# Tuning a minibinder against an endolysin

The starting design was an 89-residue minibinder that laid its first two helices across a mostly helical surface of its target, an endolysin.

Target sequence: PENLVVYNDGADQRAAEYLADRLACPTINNARKFDYSNVKNVYAVGGNKEQYTSYLTTLIAGSTRYTTMQAVLDYIKNLK

Starting design: MSRPQRYFIEFLQELAEDMKGNASGEDAAAALNFAKEVGFSIREFVSLMFREGERRDVERILRDLIRYLRSKGDHADAAELARLLKEAS

This is the structural model for those sequences.
Amino acid sequence: PENLVVYNDGADQRAAEYLADRLACPTINNARKFDYSNVKNVYAVGGNKEQYTSYLTTLIAGSTRYTTMQAVLDYIKNLK
Amino acid sequence: MSRPQRYFIEFLQELAEDMKGNASGEDAAAALNFAKEVGFSIREFVSLMFREGERRDVERILRDLIRYLRSKGDHADAAELARLLKEAS
């Protein structure tokens, strides 16, 4: 797929779902085994880059679930 | 109700659980910004907060939100929230 949004179990699912809705792409829970090598853009929502695949292209995260949502909103604002 | 608005409602329900804890004015500001993004007014945001959270908790976090917004120079939103909080009292 062109885009895929990955999130960890817990607090960041809603932010990830909103980003995926705006990108018109699917989400995947990071706990699932998945081959990311054919994904052009891998977006992670929440946490830090060490938690995710080395194929990660973009991390969108704040220090809390709420500031992570703010980071998603800021990212979307700049997608002109 | 649109799909993005449904995502916001679910997000707000999670915030309502955290309002009993240490959710901050900055956290509430993110929620307000999300509400605006998906098309809710500040009045609708406040109404939804009182629908989802316990009164004392909502009043506390809205006061914290007002303080936060004033500290960032967002006086128009802070003033409207203050009016709405007074109406709800």

Binder residues F11, L15, D18, D27 and A30 surrounded the target's Y66, while P4, Y7, F34, E37 and V38 gathered around the target's Y18. Salt bridges linked binder E10 and E14 to target R14, binder E14 to target R65, binder E37 to target R22, and binder R3 to target D21. All structures and rankings here came from computation, not from measurements of binding.

## 1. Y7D

Y7D, in helix 1, ranked higher than the starting design and became the current lead. The tyrosine had rested against target E17, Y18 and D21, whereas the aspartate only grazed target R14. Binder R3 also lost its salt bridge to target D21. An acid near an arginine may have helped, but the contacts did not clearly explain the gain.

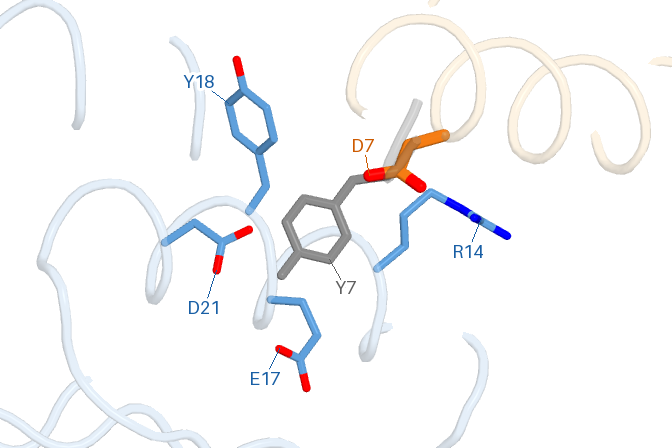
Y7D near target R14, E17, Y18 and D21, with the old side chain gray, the new one orange and target residues blue. These views use one predicted model apiece and draw its polar contacts as dashes; the text follows the consensus of the predictions, so the two can differ.

## 2. S47E

The helix 3 edit S47E left the ranking about the same and was not kept. Neither serine nor glutamate made steady contact with the target, so the added charge probably had nothing to pair with there.

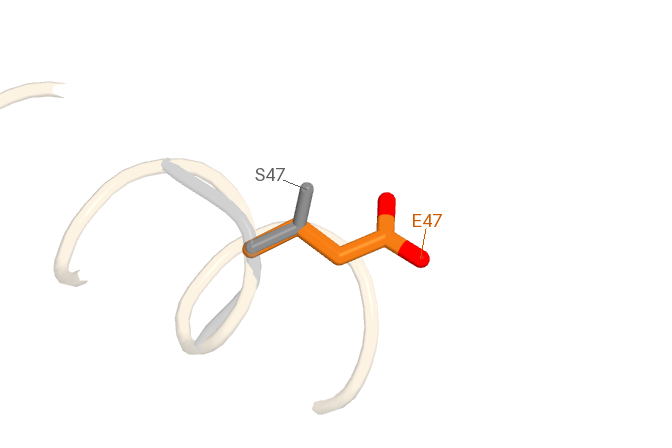
S47E, with no target residue close enough to draw.

## 3. D74M

With D74M, in a binder loop, the design ranked about level with the current lead, which stayed in place. The edit traded a charge for a hydrophobic chain, but neither residue consistently touched the target.

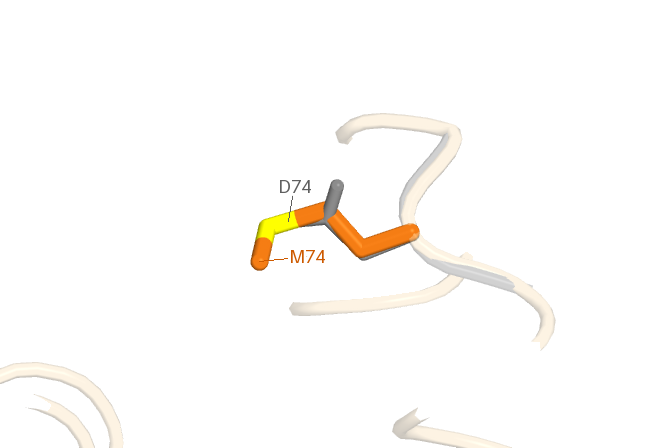
D74M, with no target residue within drawing range.

## 4. D27H

D27H, in helix 2, ranked lower and was dropped. Histidine still lay against target T64 and Y66, but lost the aspartate's hydrogen bond to T64. This loop threonine seemed to prefer a carboxylate partner.

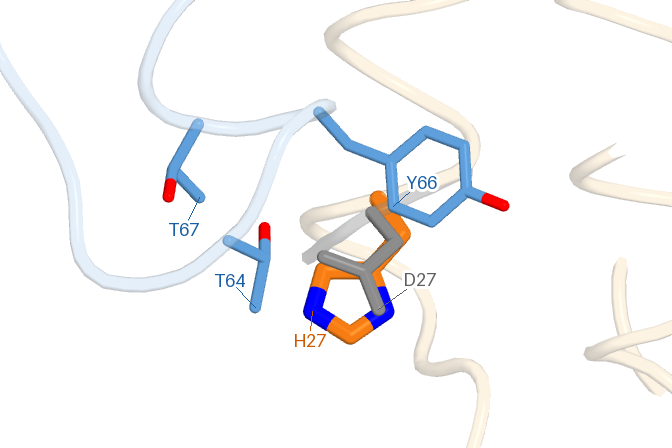
D27H beside target T64, Y66 and T67.

## 5. F11L

The design with F11L, in helix 1, ranked higher and took over as the current lead. Phenylalanine had contacted target R14, Y66 and M69; leucine contacted R14, R65 and Y66. Binder D7 and E14 also settled against target R14 and R65, respectively. The smaller hydrophobic side chain may have let the helix fit more snugly.

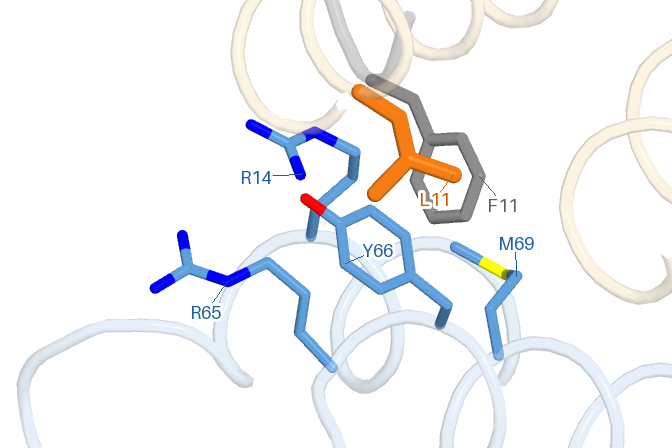
F11L among target R14, R65, Y66 and M69.

## 6. E14M

E14M, a turn further along helix 1, ranked lower and was discarded. Methionine preserved the packing against target R65 and a backbone hydrogen bond with Y66, but could not replace the salt bridges to target R14 and R65. Binder D7 picked up a bridge to target R14, apparently too little to compensate.

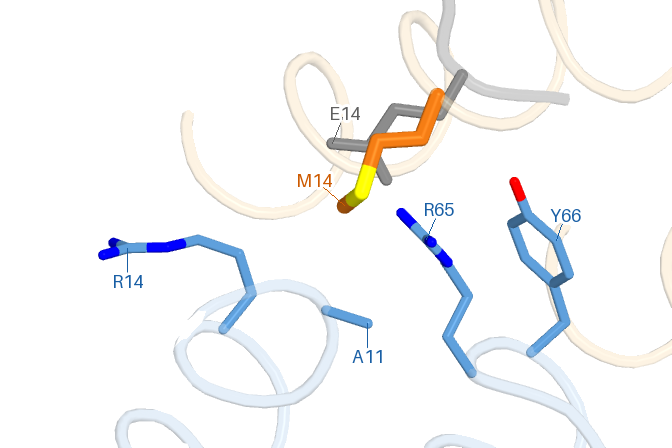
E14M with target A11, R14, R65 and Y66.

## 7. E26M

The ranking hardly moved with E26M, in helix 2, so glutamate stayed. Both side chains leaned on target T67, suggesting that this contact did not depend on charge.

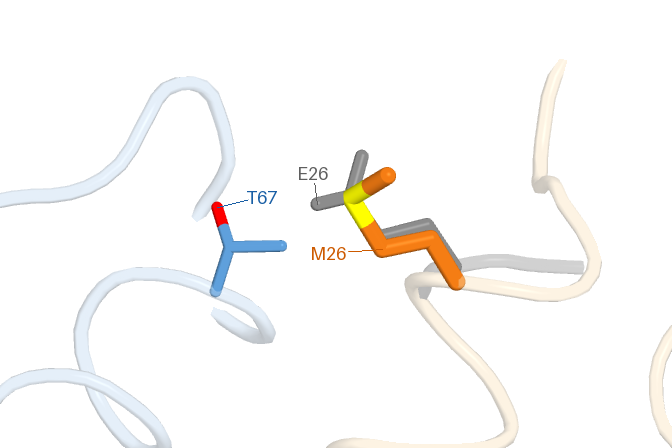
E26M next to target T67.

## 8. L11D

L11D, in helix 1, ranked far lower, and leucine was retained. Aspartate formed a salt bridge with target R14 but gave up leucine's packing against R65 and Y66. Binder E14 also lost its bridge to target R14 and its backbone hydrogen bond with Y66. The likely problem was placing a charge, which is costly to strip of water, where hydrophobic packing was needed.

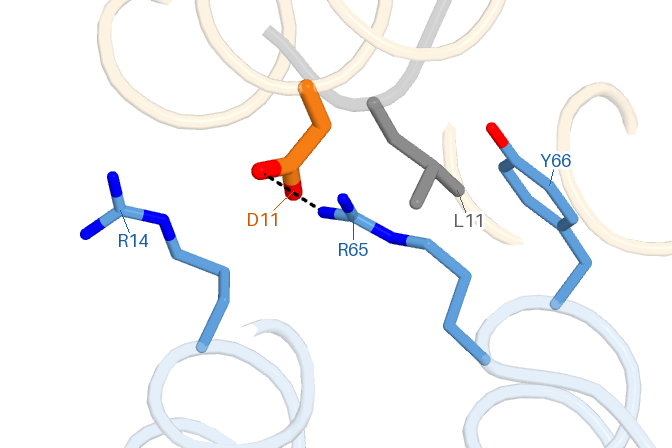
L11D among target R14, R65 and Y66.

## 9. E14D

Shortening a helix 1 acid with E14D gave about the same rank, leaving the current lead unchanged. Aspartate maintained the salt bridges to target R14 and R65. Taken with E14M, this suggested that negative charge mattered more here than length.

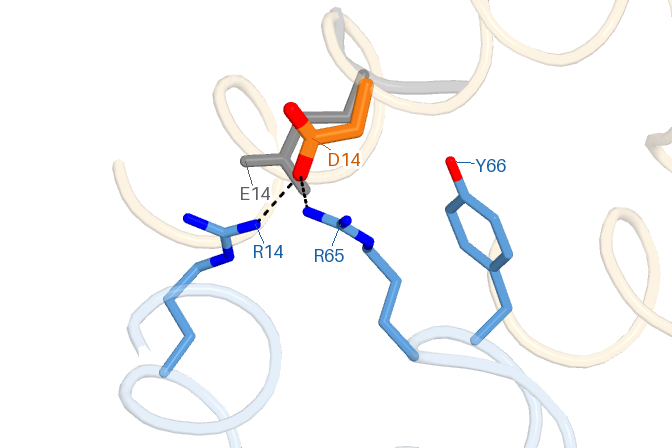
E14D alongside target R14, R65 and Y66.

## 10. R3N

R3N, at the start of helix 1, ranked lower and was set aside. In the current lead, the arginine formed a salt bridge with target E17. The shorter, neutral asparagine found no steady partner, probably lacking both the reach and the charge for this acidic patch.

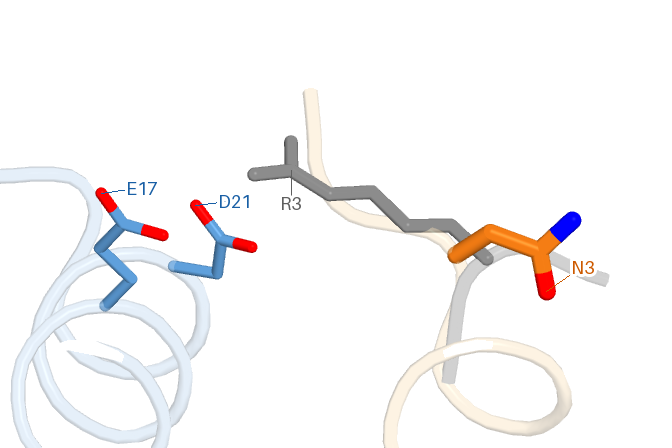
R3N near target E17 and D21.

## 11. A30L

The helix 2 edit A30L ranked far lower and was not kept. Alanine had sat directly against target Y66. With leucine, the binder could not be placed on the target with confidence, so its new contacts were unknown. Crowding against the tyrosine was a plausible cause.

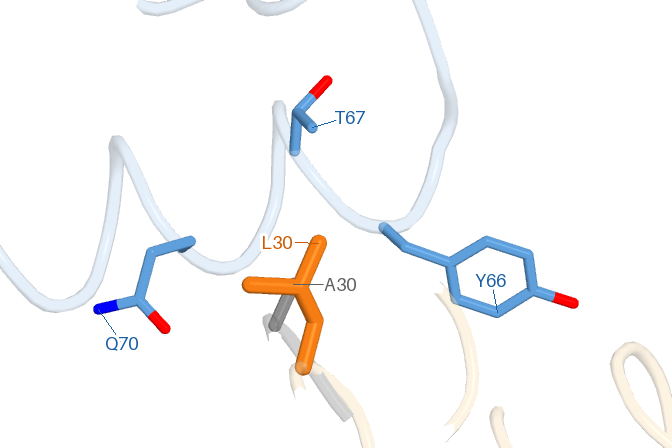
A30L with target Y66, T67 and Q70.

## 12. A31V

A31V, one position along helix 2, ranked higher and was carried forward. Alanine had made no steady target contact, while valine reached Y66. Binder L11 also exchanged its contact with target R14 for one with M69, and binder R3 regained its bridge to target D21. The small branched side chain probably filled spare room beside the tyrosine.

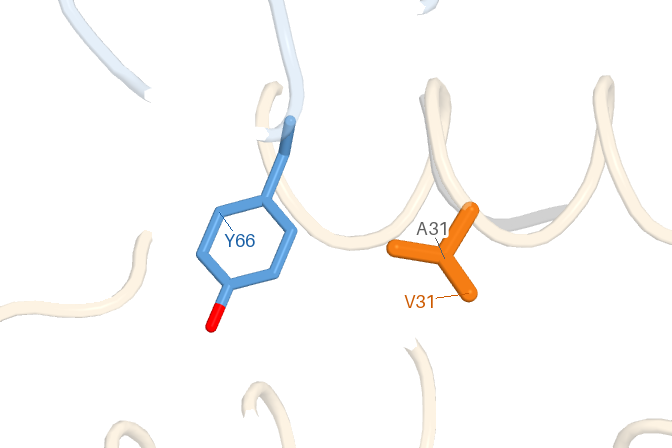
A31V beside target Y66.

## 13. L15W

With L15W, in helix 1, the design ranked far lower and was discarded. Tryptophan still touched target Y66, but the backbone hydrogen bond at this position disappeared, and binder L11 lost contact with target R65 and M69. The bulky ring may have disturbed the surrounding fit.

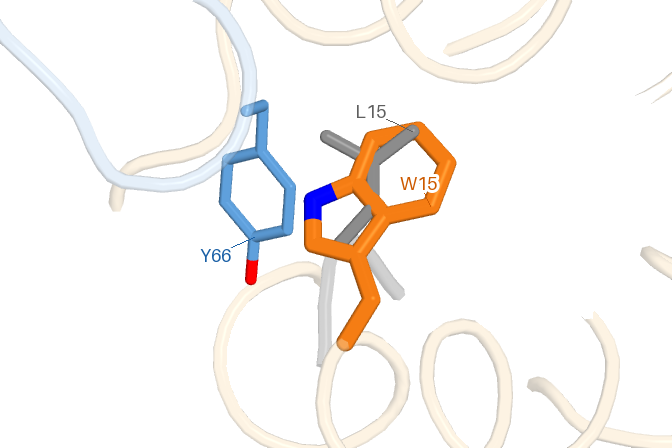
L15W next to target Y66.

## 14. E26D

E26D, in helix 2, made little difference to the rank and was not adopted. Aspartate rested on target T67, as glutamate and methionine had, again pointing to a tolerant position.

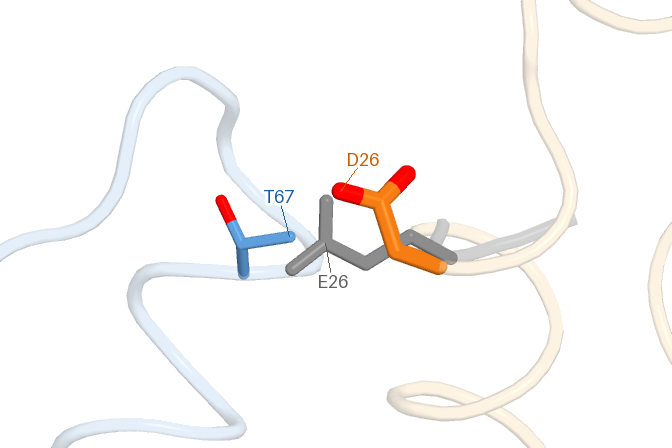
E26D beside target T67.

## 15. E37D

Further along helix 2, E37D ranked about even with the current lead and did not replace it. Aspartate kept the hydrogen bond to target Y18, the salt bridge to R22 and the contact with L73. It no longer packed against target Y18, although binder V38 now did. The shorter acid appeared sufficient for the polar interactions.

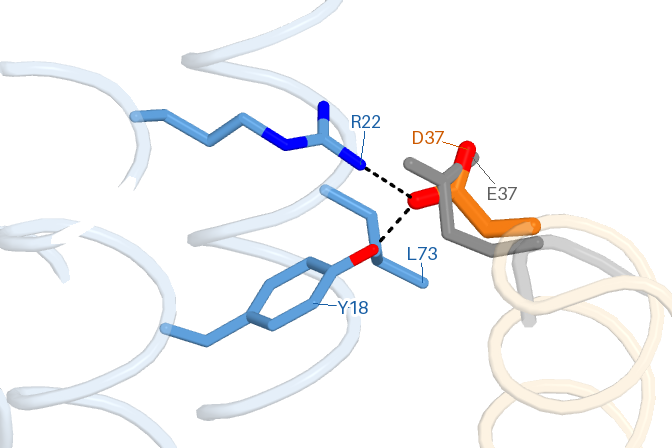
E37D among target Y18, R22 and L73.

## 16. F34Y

Adding a hydroxyl in helix 2 with F34Y left the rank essentially unchanged, and phenylalanine stayed. It had contacted target Y18, M69 and L73, whereas tyrosine kept only M69, and binder R3 lost its bridge to target D21. The contacts did not explain why these losses cost so little.

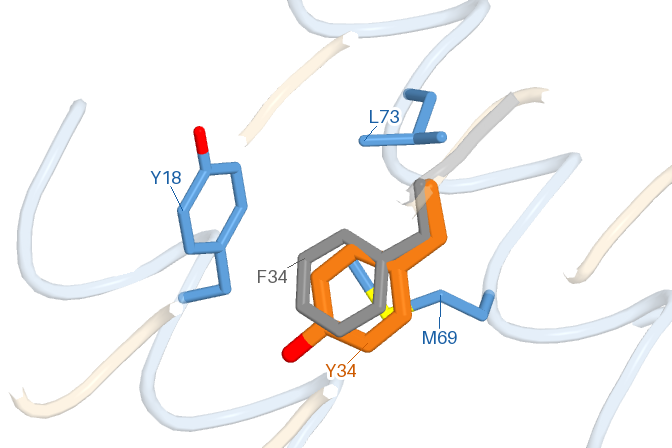
F34Y with target Y18, M69 and L73.

## 17. L15Y

L15Y, in helix 1, ranked far lower and was dropped. Tyrosine preserved both the packing and the backbone hydrogen bond with target Y66, so losing that bond could not explain both aromatic results. Farther away, binder R3 lost its bridge to target E17, and binder P4 came off target Y18. As with tryptophan, excess bulk may have shifted the helix.

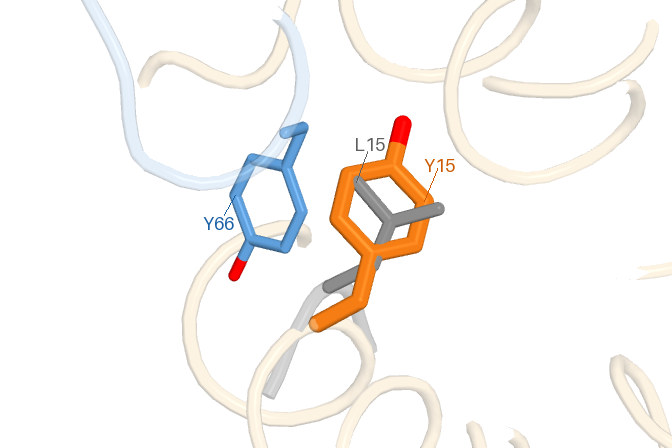
L15Y alongside target Y66.

## 18. E37Q

The design carrying E37Q, in helix 2, ranked lower, so glutamate remained. Glutamine still touched target L73 but lost the salt bridge to R22 and the hydrogen bond and packing with Y18. Binder D7 gained contacts with target Y18, while binder P4 lost its own. Since aspartate had been tolerated, the missing charge was the likeliest cause.

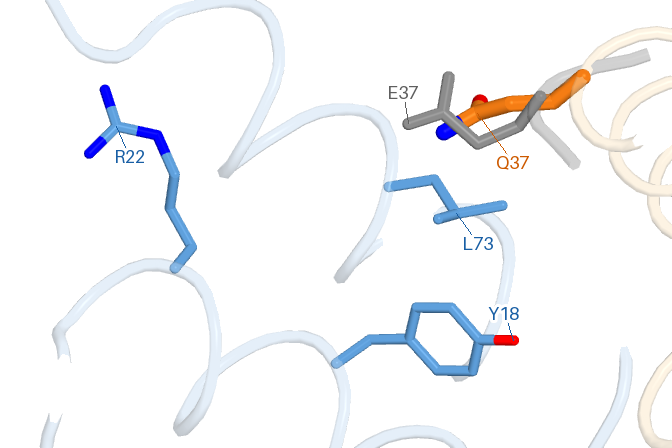
E37Q near target Y18, R22 and L73.

## 19. D27E

D27E, in helix 2, ranked about the same and was not carried forward. Glutamate retained the hydrogen bond to target T64 and the packing against T64 and Y66. Set beside D27H, this suggested that the hydrogen bond mattered and that either acid could supply it.

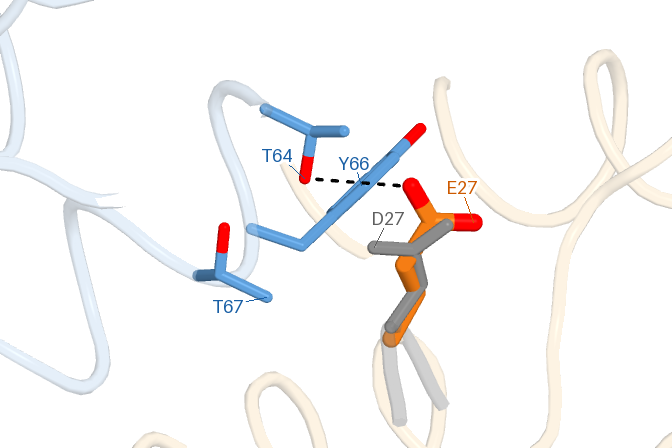
D27E with target T64, Y66 and T67.

## The final design

The best design overall combined Y7D, F11L and A31V. It ranked far higher than the start, and its interface was predicted with confidence.

Final sequence: MSRPQRDFIELLQELAEDMKGNASGEDAAAVLNFAKEVGFSIREFVSLMFREGERRDVERILRDLIRYLRSKGDHADAAELARLLKEAS

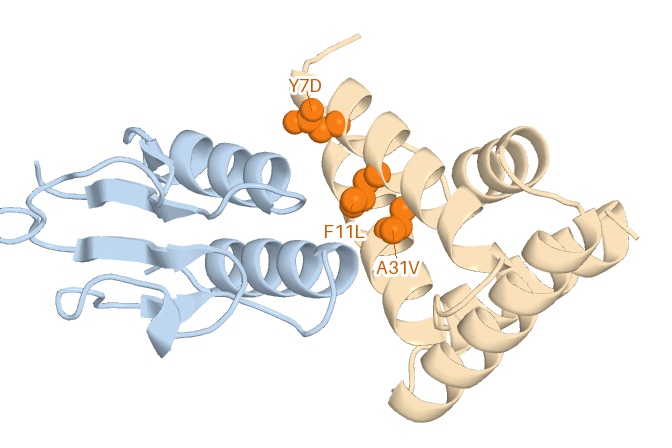
The final complex, with the target pale blue, the binder pale orange and the side chains changed by Y7D, F11L and A31V as orange spheres.

## What this target wants from a binder

The predictions favored closely fitted aliphatic side chains around target Y66: leucine at binder positions 11 and 15, alanine at 30 and valine at 31. They also favored acids at binder position 14 for target R14 and R65, at 27 for target T64, and at 37 for target Y18 and R22, with aspartate and glutamate serving about equally.

Arginine was preferred to asparagine at binder position 3, facing target E17 and D21, and aspartate to tyrosine at position 7. Binder position 34 accepted either phenylalanine or tyrosine, and positions 26, 47 and 74 were indifferent to the edits tried.

The predictions weighed against neutral replacements at binder positions 3, 14, 27 and 37. Above all, they favored avoiding charge or extra bulk in the hydrophobic cluster around target Y66, namely aspartate at binder position 11, a large aromatic at 15 or leucine at 30.